Designing a minibinder against an antibiotic biosynthesis monooxygenase

The site on this antibiotic biosynthesis monooxygenase combines helix and loop, with aliphatic side chains lying among charged groups and backbone amides. The chemical problem is to cover the greasy surface closely without leaving polar atoms stranded from both water and a partner. Nothing here was assayed, so all structures and effects on binding are a model's predictions.

Target sequence: MGDGFRGCARPIHSHDPELGMIRSLLRMKVKPGRERAFAALFEERQIPERAMAIPGCLSVELSIIDAGEILSTALWASPEAYQGWLNSPGRVDDIAALLPLLANVPDAVSPSEICEILLTSSQPVSGD

Starting binder, 88 residues: NEEEEEKRYKKLSKAFVKFVLEYEGLELSEEQIDELADDFLDALERKIEEEGYAAPFLFALEAVRERLRNPPKRLQKAIEEARKKKSQ

Co-folded model of the target and the binder:
Amino acid sequence: MGDGFRGCARPIHSHDPELGMIRSLLRMKVKPGRERAFAALFEERQIPERAMAIPGCLSVELSIIDAGEILSTALWASPEAYQGWLNSPGRVDDIAALLPLLANVPDAVSPSEICEILLTSSQPVSGD
Amino acid sequence: NEEEEEKRYKKLSKAFVKFVLEYEGLELSEEQIDELADDFLDALERKIEEEGYAAPFLFALEAVRERLRNPPKRLQKAIEEARKKKSQ
Repeated sequence: MGDGFRGCARPIHSHDPELGMIRSLLRMKVKPGRERAFAALFEERQIPERAMAIPGCLSVELSIIDAGEILSTALWASPEAYQGWLNSPGRVDDIAALLPLLANVPDAVSPSEICEILLTSSQPVSGD
Repeated sequence: NEEEEEKRYKKLSKAFVKFVLEYEGLELSEEQIDELADDFLDALERKIEEEGYAAPFLFALEAVRERLRNPPKRLQKAIEEARKKKSQ
């Protein structure tokens, strides 16, 4: 049994020995007009930086979908890297801090999703 | 350690309780919120251990709402009074 959530147990699809890179997605509805406050708190708590510190975290994005929905996504080199993040003790505190900014509706947070990356293409960030 | 993890889950349970009270339009004292959060704590911990991070939101919302409908004896009067104030 791990610290925090079910972080020690991997989802059944994440146990596929041939799975490589994956993307995690979490959809959230925020209170009207609080989208910037949500993003600011997300940044103040250094959630992207703490996730990037997990070995195998490749990127983290927080983006707005129309109508006040926020999408939190991250790219992981492996399912084990993602499980490392799920085992992070600070995630429980993050949820508790962000909850007051969520829209006060039953489906304010959708179940998290895991996508297997089948194809990717990228450009170098540096001009090397 | 277990003590820090329990504090963390208690804080989360309390946050879910506050979220649901706001959704229901009910006002309880901080002490009453704390008592309800304790009542909910074990169920929240088990659900997180079974299903992970995102599943607890839907579970927590419905579980706290059900508890407000069938409250522990210590909280029955407080919840009845909160409902009367809401209806005024």

The binder's first helix runs along the target from Val92 to Pro106, while a loop and the start of its third helix sit alongside. Every swap is in the binder, and each mutant is compared with the parent, the best design at that point.

1. Leu61Pro replaces a third-helix leucine that rests against the target's Pro106. The mutant ranks lower. The proline only grazes target Val109, the binder shifts, and its Glu22 loses a salt bridge to target Lys31 while its Phe57 leaves Leu99 and Val109. Proline lacks leucine's reach and has no amide hydrogen for the helix, and either could contribute.

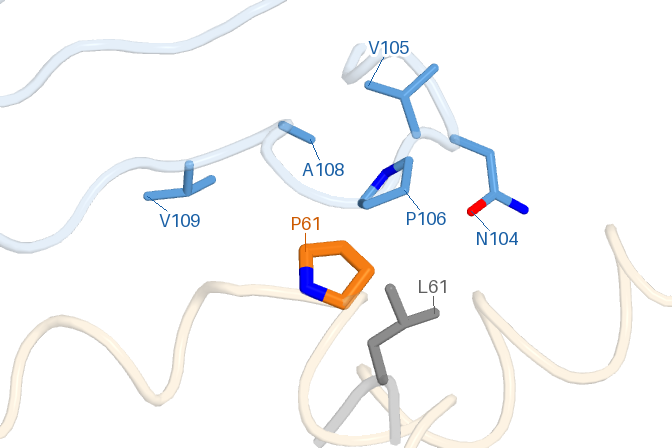
Leu61Pro near target Pro106 and Val109, with the old side chain gray, the new one orange and target residues blue. Only one of the repeated predictions is pictured each time, with dashes for its possible hydrogen bonds; the description keeps to bonds found in a majority of the models.

2. Ala15Leu enlarges a first-helix residue that sits against target Ala96. The swap is predicted to weaken binding. Leucine makes only glancing contact with Ala96 and Leu99, and the binder moves, bringing its Phe57 onto target Ile95 but breaking the salt bridge to Lys31. The helices probably approach too closely here to accommodate a leucine.

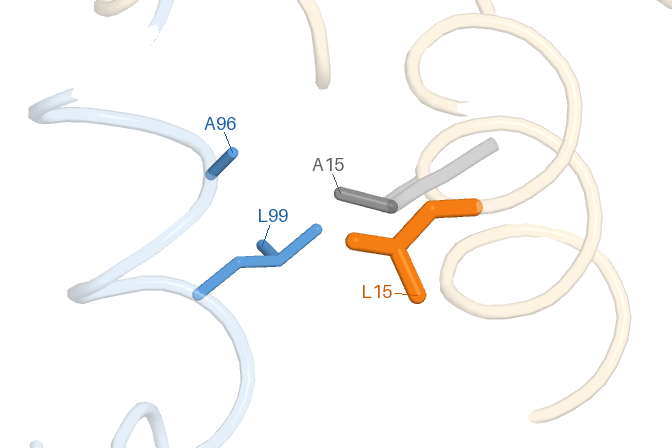
Ala15Leu beside target Ala96 and Leu99.

3. Arg8Asn removes a first-helix arginine that lies along target Pro89, Val92 and Asp93, hydrogen bonding to the Pro89 backbone and pairing with the Asp93 carboxylate. Predicted binding is essentially unchanged. Asparagine keeps only Val92, while binder Ala15 gains target Leu99 and binder Phe19 gains a backbone hydrogen bond to Asn104. Those gains may compensate, or the arginine's polar bonds may be worth little in competition with water.

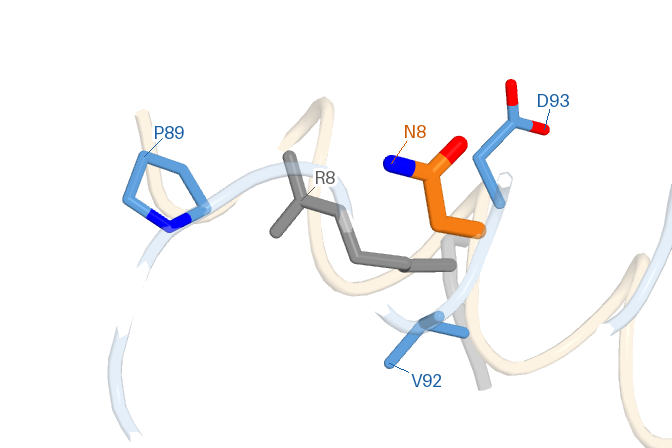
Arg8Asn with target Pro89, Val92 and Asp93.

4. Lys11Thr, a turn further along, replaces the other salt-bridge partner of target Asp93, a lysine that also touches Ala96. This mutant ranks about level with the parent. Threonine loses the ion pair and just brushes Ala96. Asp93 apparently does not need both positive partners, and with nothing gained, the starting design remains the parent.

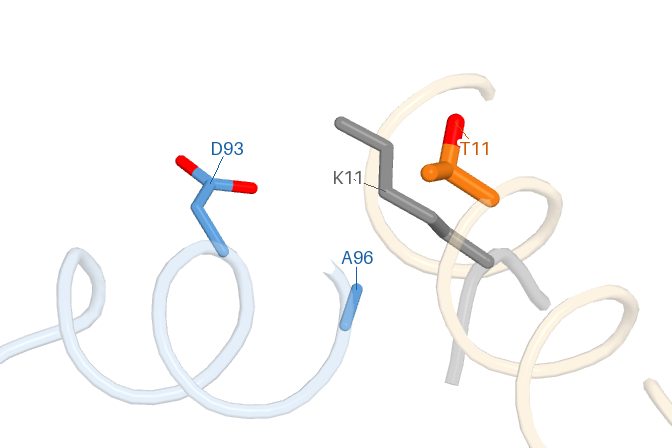
Lys11Thr next to target Asp93 and Ala96.

5. Arg8Val, Phe16Asp and Phe57Leu come together. Arg8 contacts the target's Pro89, Val92 and Asp93; Phe16, in the first helix, covers Leu99; and Phe57, in the third, spans Leu99, Leu102, Ala108 and Val109. Predicted binding is sharply reduced. No reliable placement of the binder emerges, so there are no new contacts to read. A carboxylate against Leu99 is a plausible culprit, but the swaps cannot be separated.

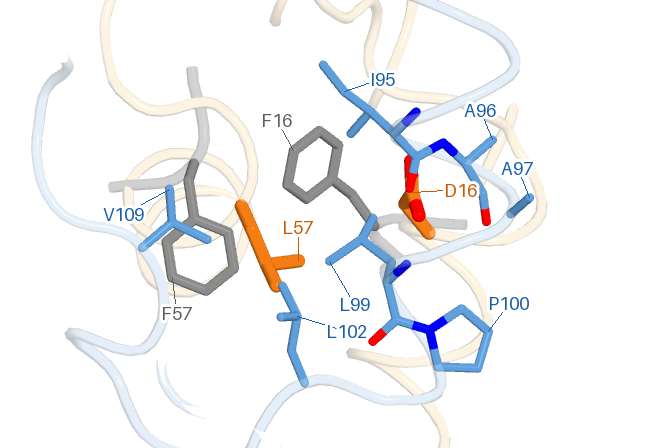
Phe57Leu and Phe16Asp laid onto the parent's pose, near target Ile95, Leu99, Leu102 and Val109.

6. Phe19Asp changes the first-helix ring that lies across target Leu99, Leu102, Ala103 and Asn104. The mutant ranks far lower, and the model cannot settle on a complex. Aspartate would remove a broad nonpolar surface and put a charge beside leucines and backbone carbonyls, which offer little in exchange for its lost water.

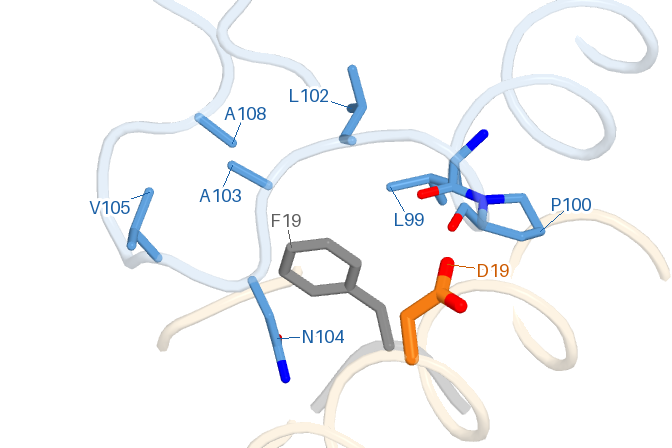
Phe19Asp laid onto the parent's pose, facing target Leu99, Leu102, Ala103 and Asn104.

7. Ala54Ile adds bulk in the loop before the third helix, where alanine touches target Pro111. There is no appreciable change in predicted binding. Isoleucine contacts target Ile95 instead, apparently trading one hydrophobic contact for another, and the swap is not kept.

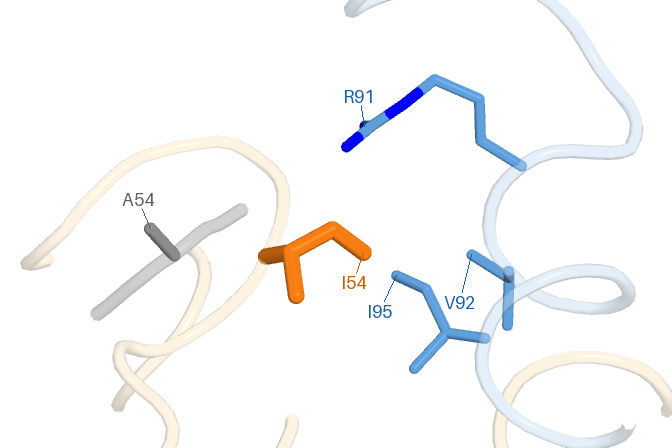
Ala54Ile near target Arg91, Val92 and Ile95, with the old binder laid onto the new pose.

8. Phe57Arg puts a charged side chain in place of the ring that meets target Leu99, Leu102, Ala108 and Val109. It is predicted to impair binding. The binder's position becomes uncertain, so the explanation rests on chemistry alone: this aliphatic patch suits a phenyl ring and would poorly solvate a guanidinium.

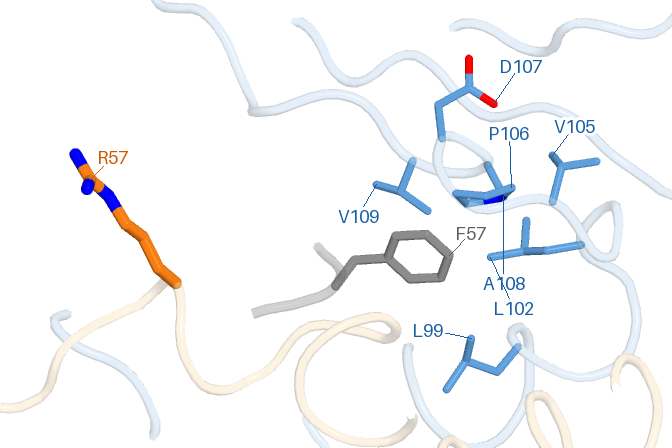
Phe57Arg laid onto the parent's pose, among target Leu99, Leu102, Ala108 and Val109.

9. Pro56Phe alters a residue at the start of the third helix that has no persistent contact with the target. The mutant ranks higher and becomes the parent. Phenylalanine makes no lasting contact either, so the interface does not explain the gain. Removing proline may let the helix and the preceding loop settle differently.

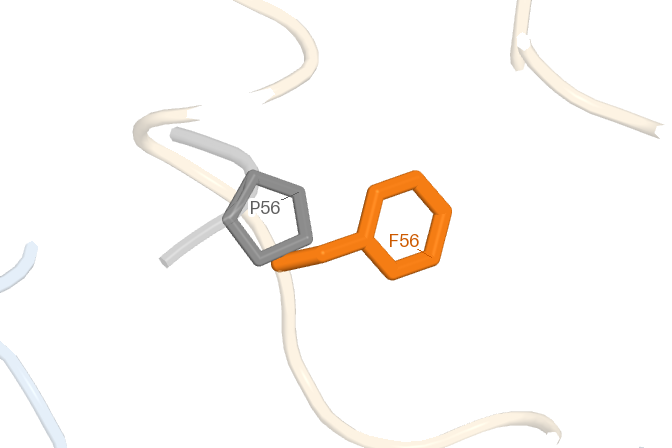
Pro56Phe, with no target residue close enough to be drawn.

10. Ala54Asp and Ala55Gly in the loop are combined with Gln76Arg in the fourth helix. In this parent, none of the old residues consistently touches the target. Predicted binding is improved, and all three swaps are carried forward. Asp54 lightly contacts target Leu86 and Ser112, while Gly55 and Arg76 stay off the interface. Binder Tyr53 gains contact with Ile95 and a hydrogen bond to the Val92 backbone, and Tyr9 takes over from Arg8 against Val92. The loop may be better seated, although no single swap can take the credit.

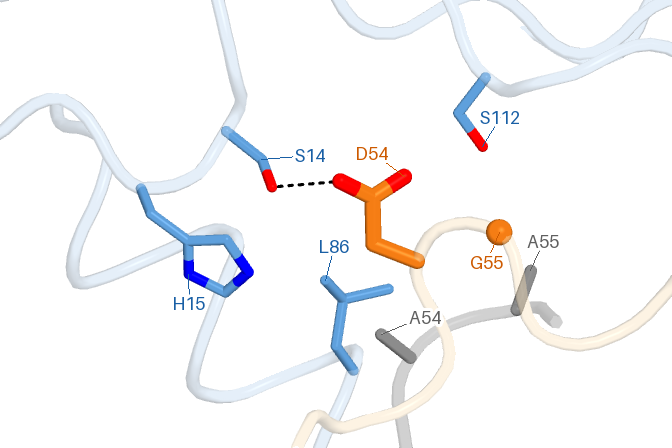
Ala54Asp and Ala55Gly near target Leu86 and Ser112, with the old binder laid onto the new pose.

11. Phe19Gln offers a neutral polar side chain where the ring now covers target Leu99, Ala103 and Asn104. The swap is predicted to weaken binding greatly. Glutamine still touches Leu99 and hydrogen bonds to the Leu102 backbone, and its own backbone bonds to Asn104. However, the binder shifts: despite some new contacts elsewhere, its Glu22 comes off Asn104, and its Tyr23 loses both Val105 and a backbone bond to Asn104. New hydrogen bonds seem a poor substitute for the ring's bulk.

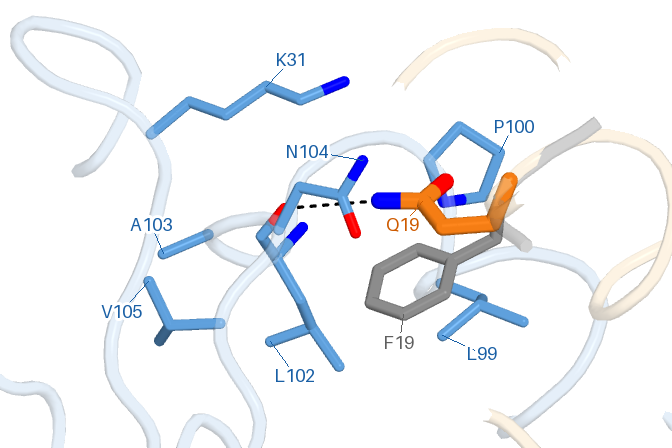
Phe19Gln with target Leu99, Leu102, Ala103 and Asn104.

12. Leu61Pro is tried in the current parent, where leucine still leans on target Pro106. This time the mutant ranks far lower. Proline has no sustained target contact, binder Tyr53 loses its hydrogen bond to Val92, and Phe57 leaves Leu102, although both Phe16 and Phe57 reach Ile95. As before, lost contact and a disturbed helix are the likely costs.

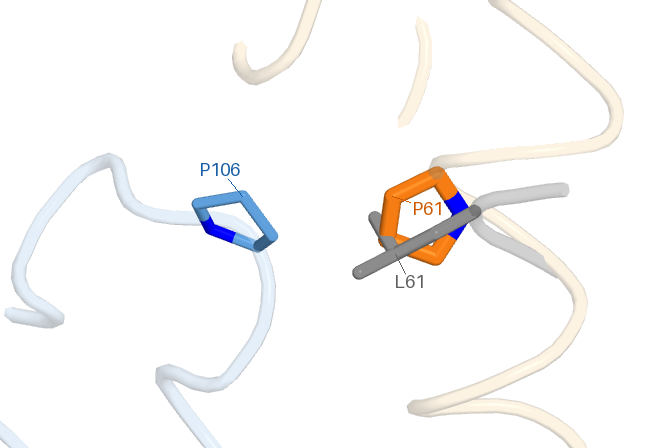
Leu61Pro opposite target Pro106.

13. Phe16Met substitutes a flexible thioether for the ring against target Leu99. Predicted binding stays about the same, and the parent stands. Methionine keeps the Leu99 contact; elsewhere, binder Asp54 gains a hydrogen bond to the Ser112 backbone and Phe57 loses Leu102. A sizeable hydrophobic side chain appears sufficient here, aromatic or not.

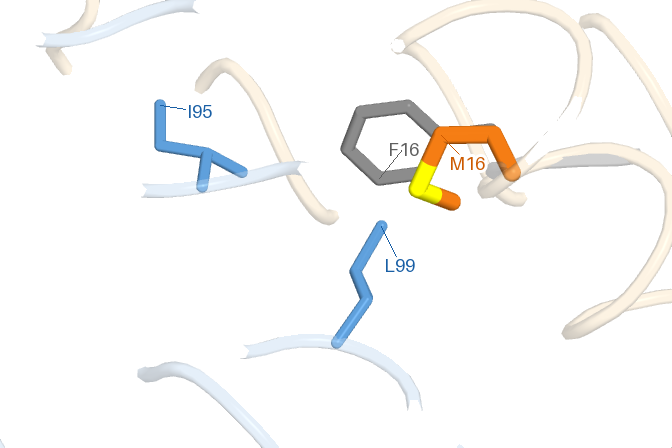
Phe16Met beside target Ile95 and Leu99.

14. Leu12Ala, Glu22Asn and Glu51Gln are made at once. In the first helix, Leu12 nestles among target Val92, Ile95 and Ala96, and Glu22 touches Asn104 and bonds to it through the backbone; Glu51, in the second helix, has no regular target partner. The combination is predicted to impair binding severely. Ala12 only skims Val92 and Ala96, Asn22 keeps its contact but loses the hydrogen bond, and Gln51 grazes target Arg6. Binder Phe16 gains Ile95, but Tyr53 loses Ile95 and its Val92 bond, and Phe57 loses Leu102. The gap left by Leu12 is my first suspect, though that swap is never tested alone.

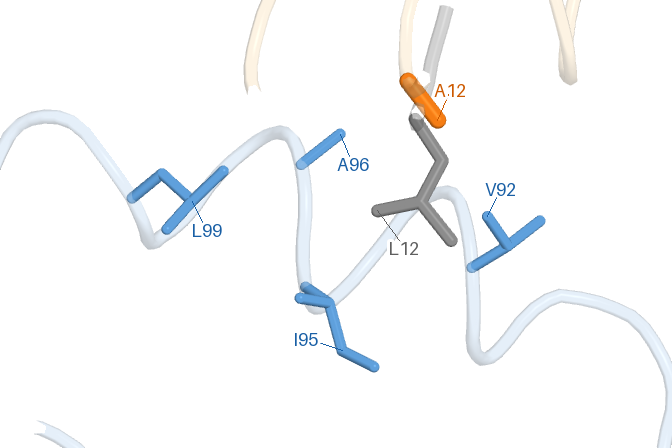
Leu12Ala facing target Val92, Ile95, Ala96 and Leu99.

15. Phe56Leu trims the ring introduced earlier, which in this parent lies against target Ile95. The swap is predicted to strengthen binding, giving a new parent. Leucine touches Ile95 only lightly and binder Tyr53 loses its hydrogen bond to Val92, so the contacts do not account for the improvement. Both phenylalanine and leucine suit a helix better than proline generally does, and leucine may fit this position more easily.

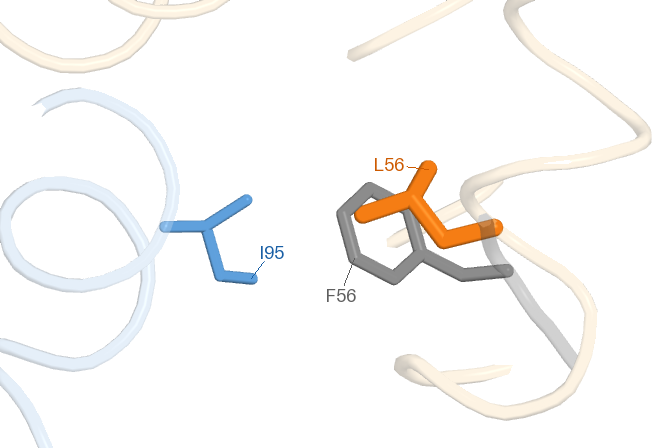
Phe56Leu beside target Ile95.

16. Phe19Ala cuts back to a methyl group the residue that covers target Leu99, Ala103 and Asn104 and makes a backbone hydrogen bond to Asn104. Predicted binding falls steeply. Alanine retains only faint contact with Leu99 and Asn104, and the hydrogen bond is gone. Since it adds no polarity and favors helices, the missing ring is probably what this result shares with the aspartate and glutamine mutants.

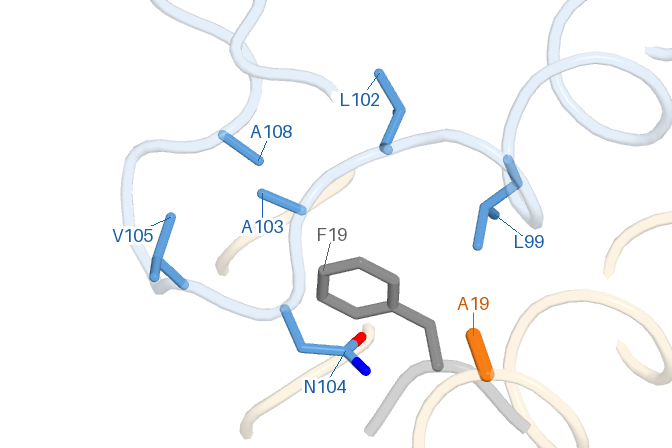
Phe19Ala across from target Leu99, Ala103 and Asn104.

17. Asn1Ser changes the binder's amino terminus, which does not stably engage the target. The ranking is effectively unchanged, and the swap is dropped. Serine also stays clear of the target, as is reasonable for one small polar residue replacing another at a chain end.

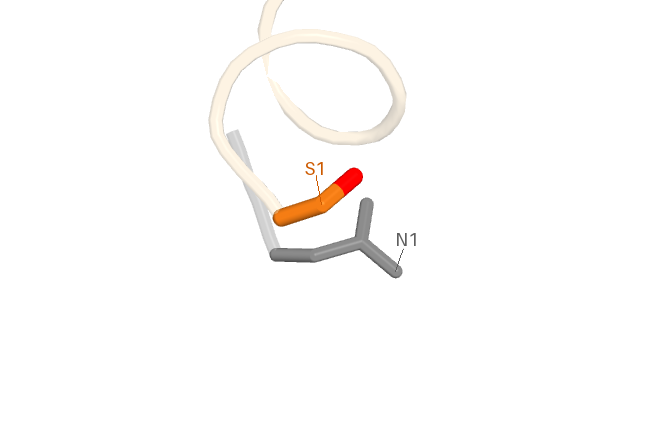
Asn1Ser, with no target residue near enough to show.

18. Tyr53Phe removes the hydroxyl from the loop residue that lies against target Arg91, Val92 and Ile95. Predicted binding is much as before, so the parent is retained. Phenylalanine keeps the same partners, and binder Glu22 gains a backbone hydrogen bond to Asn104. The ring seems to do the work here, with the hydroxyl dispensable.

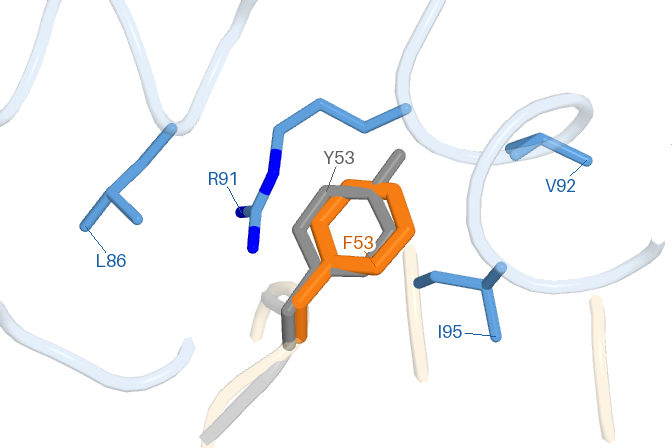
Tyr53Phe with target Arg91, Val92 and Ile95, the old binder laid onto the new pose.

The best design overall is mutant 15, which differs from the start by Ala54Asp, Ala55Gly, Pro56Leu and Gln76Arg. It ranks far higher than the starting binder, and its interface is predicted with confidence.

Final sequence: NEEEEEKRYKKLSKAFVKFVLEYEGLELSEEQIDELADDFLDALERKIEEEGYDGLFLFALEAVRERLRNPPKRLRKAIEEARKKKSQ

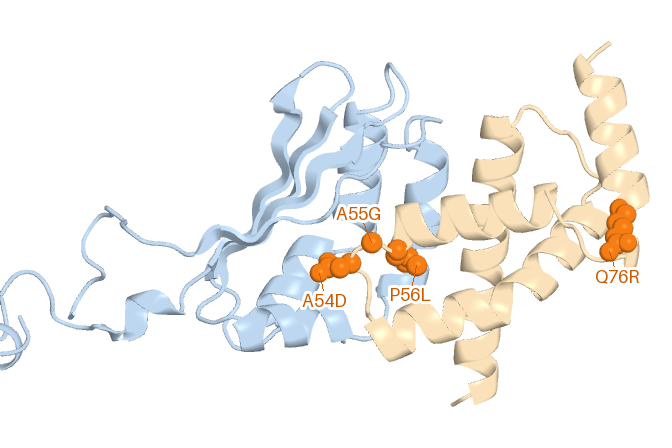
The final complex, with the target pale blue, the binder pale orange and side chains that differ from the start as orange spheres.

The predictions favor a binder that keeps the target's aliphatic surface covered. Phe19 is the clearest requirement, a large ring over target Leu99, Ala103 and Asn104 that charged, polar and small replacements all fail to match. Phe57 against target Ala108 and Val109 and Leu61 against Pro106 are best left hydrophobic, as is Leu12 on the target helix, on less direct evidence. Position 15 favors alanine over leucine, position 16 accepts phenylalanine or methionine, and position 53 takes tyrosine or phenylalanine.

Around this core, the final model has binder Glu22 paired with target Lys31, Tyr23 lying along Asn104 to Pro106, and Asp54 hydrogen bonded to Ser112, though none of these is tested in isolation. Either salt bridge to target Asp93 can be given up at little predicted cost. The gains come from changes in and around the loop leading into the third helix, made together with Gln76Arg in one case, and position 56 prefers leucine to phenylalanine or proline. The things to avoid are charge at binder positions 19 and 57, a small or polar residue at 19, crowding at 15 and proline at 61.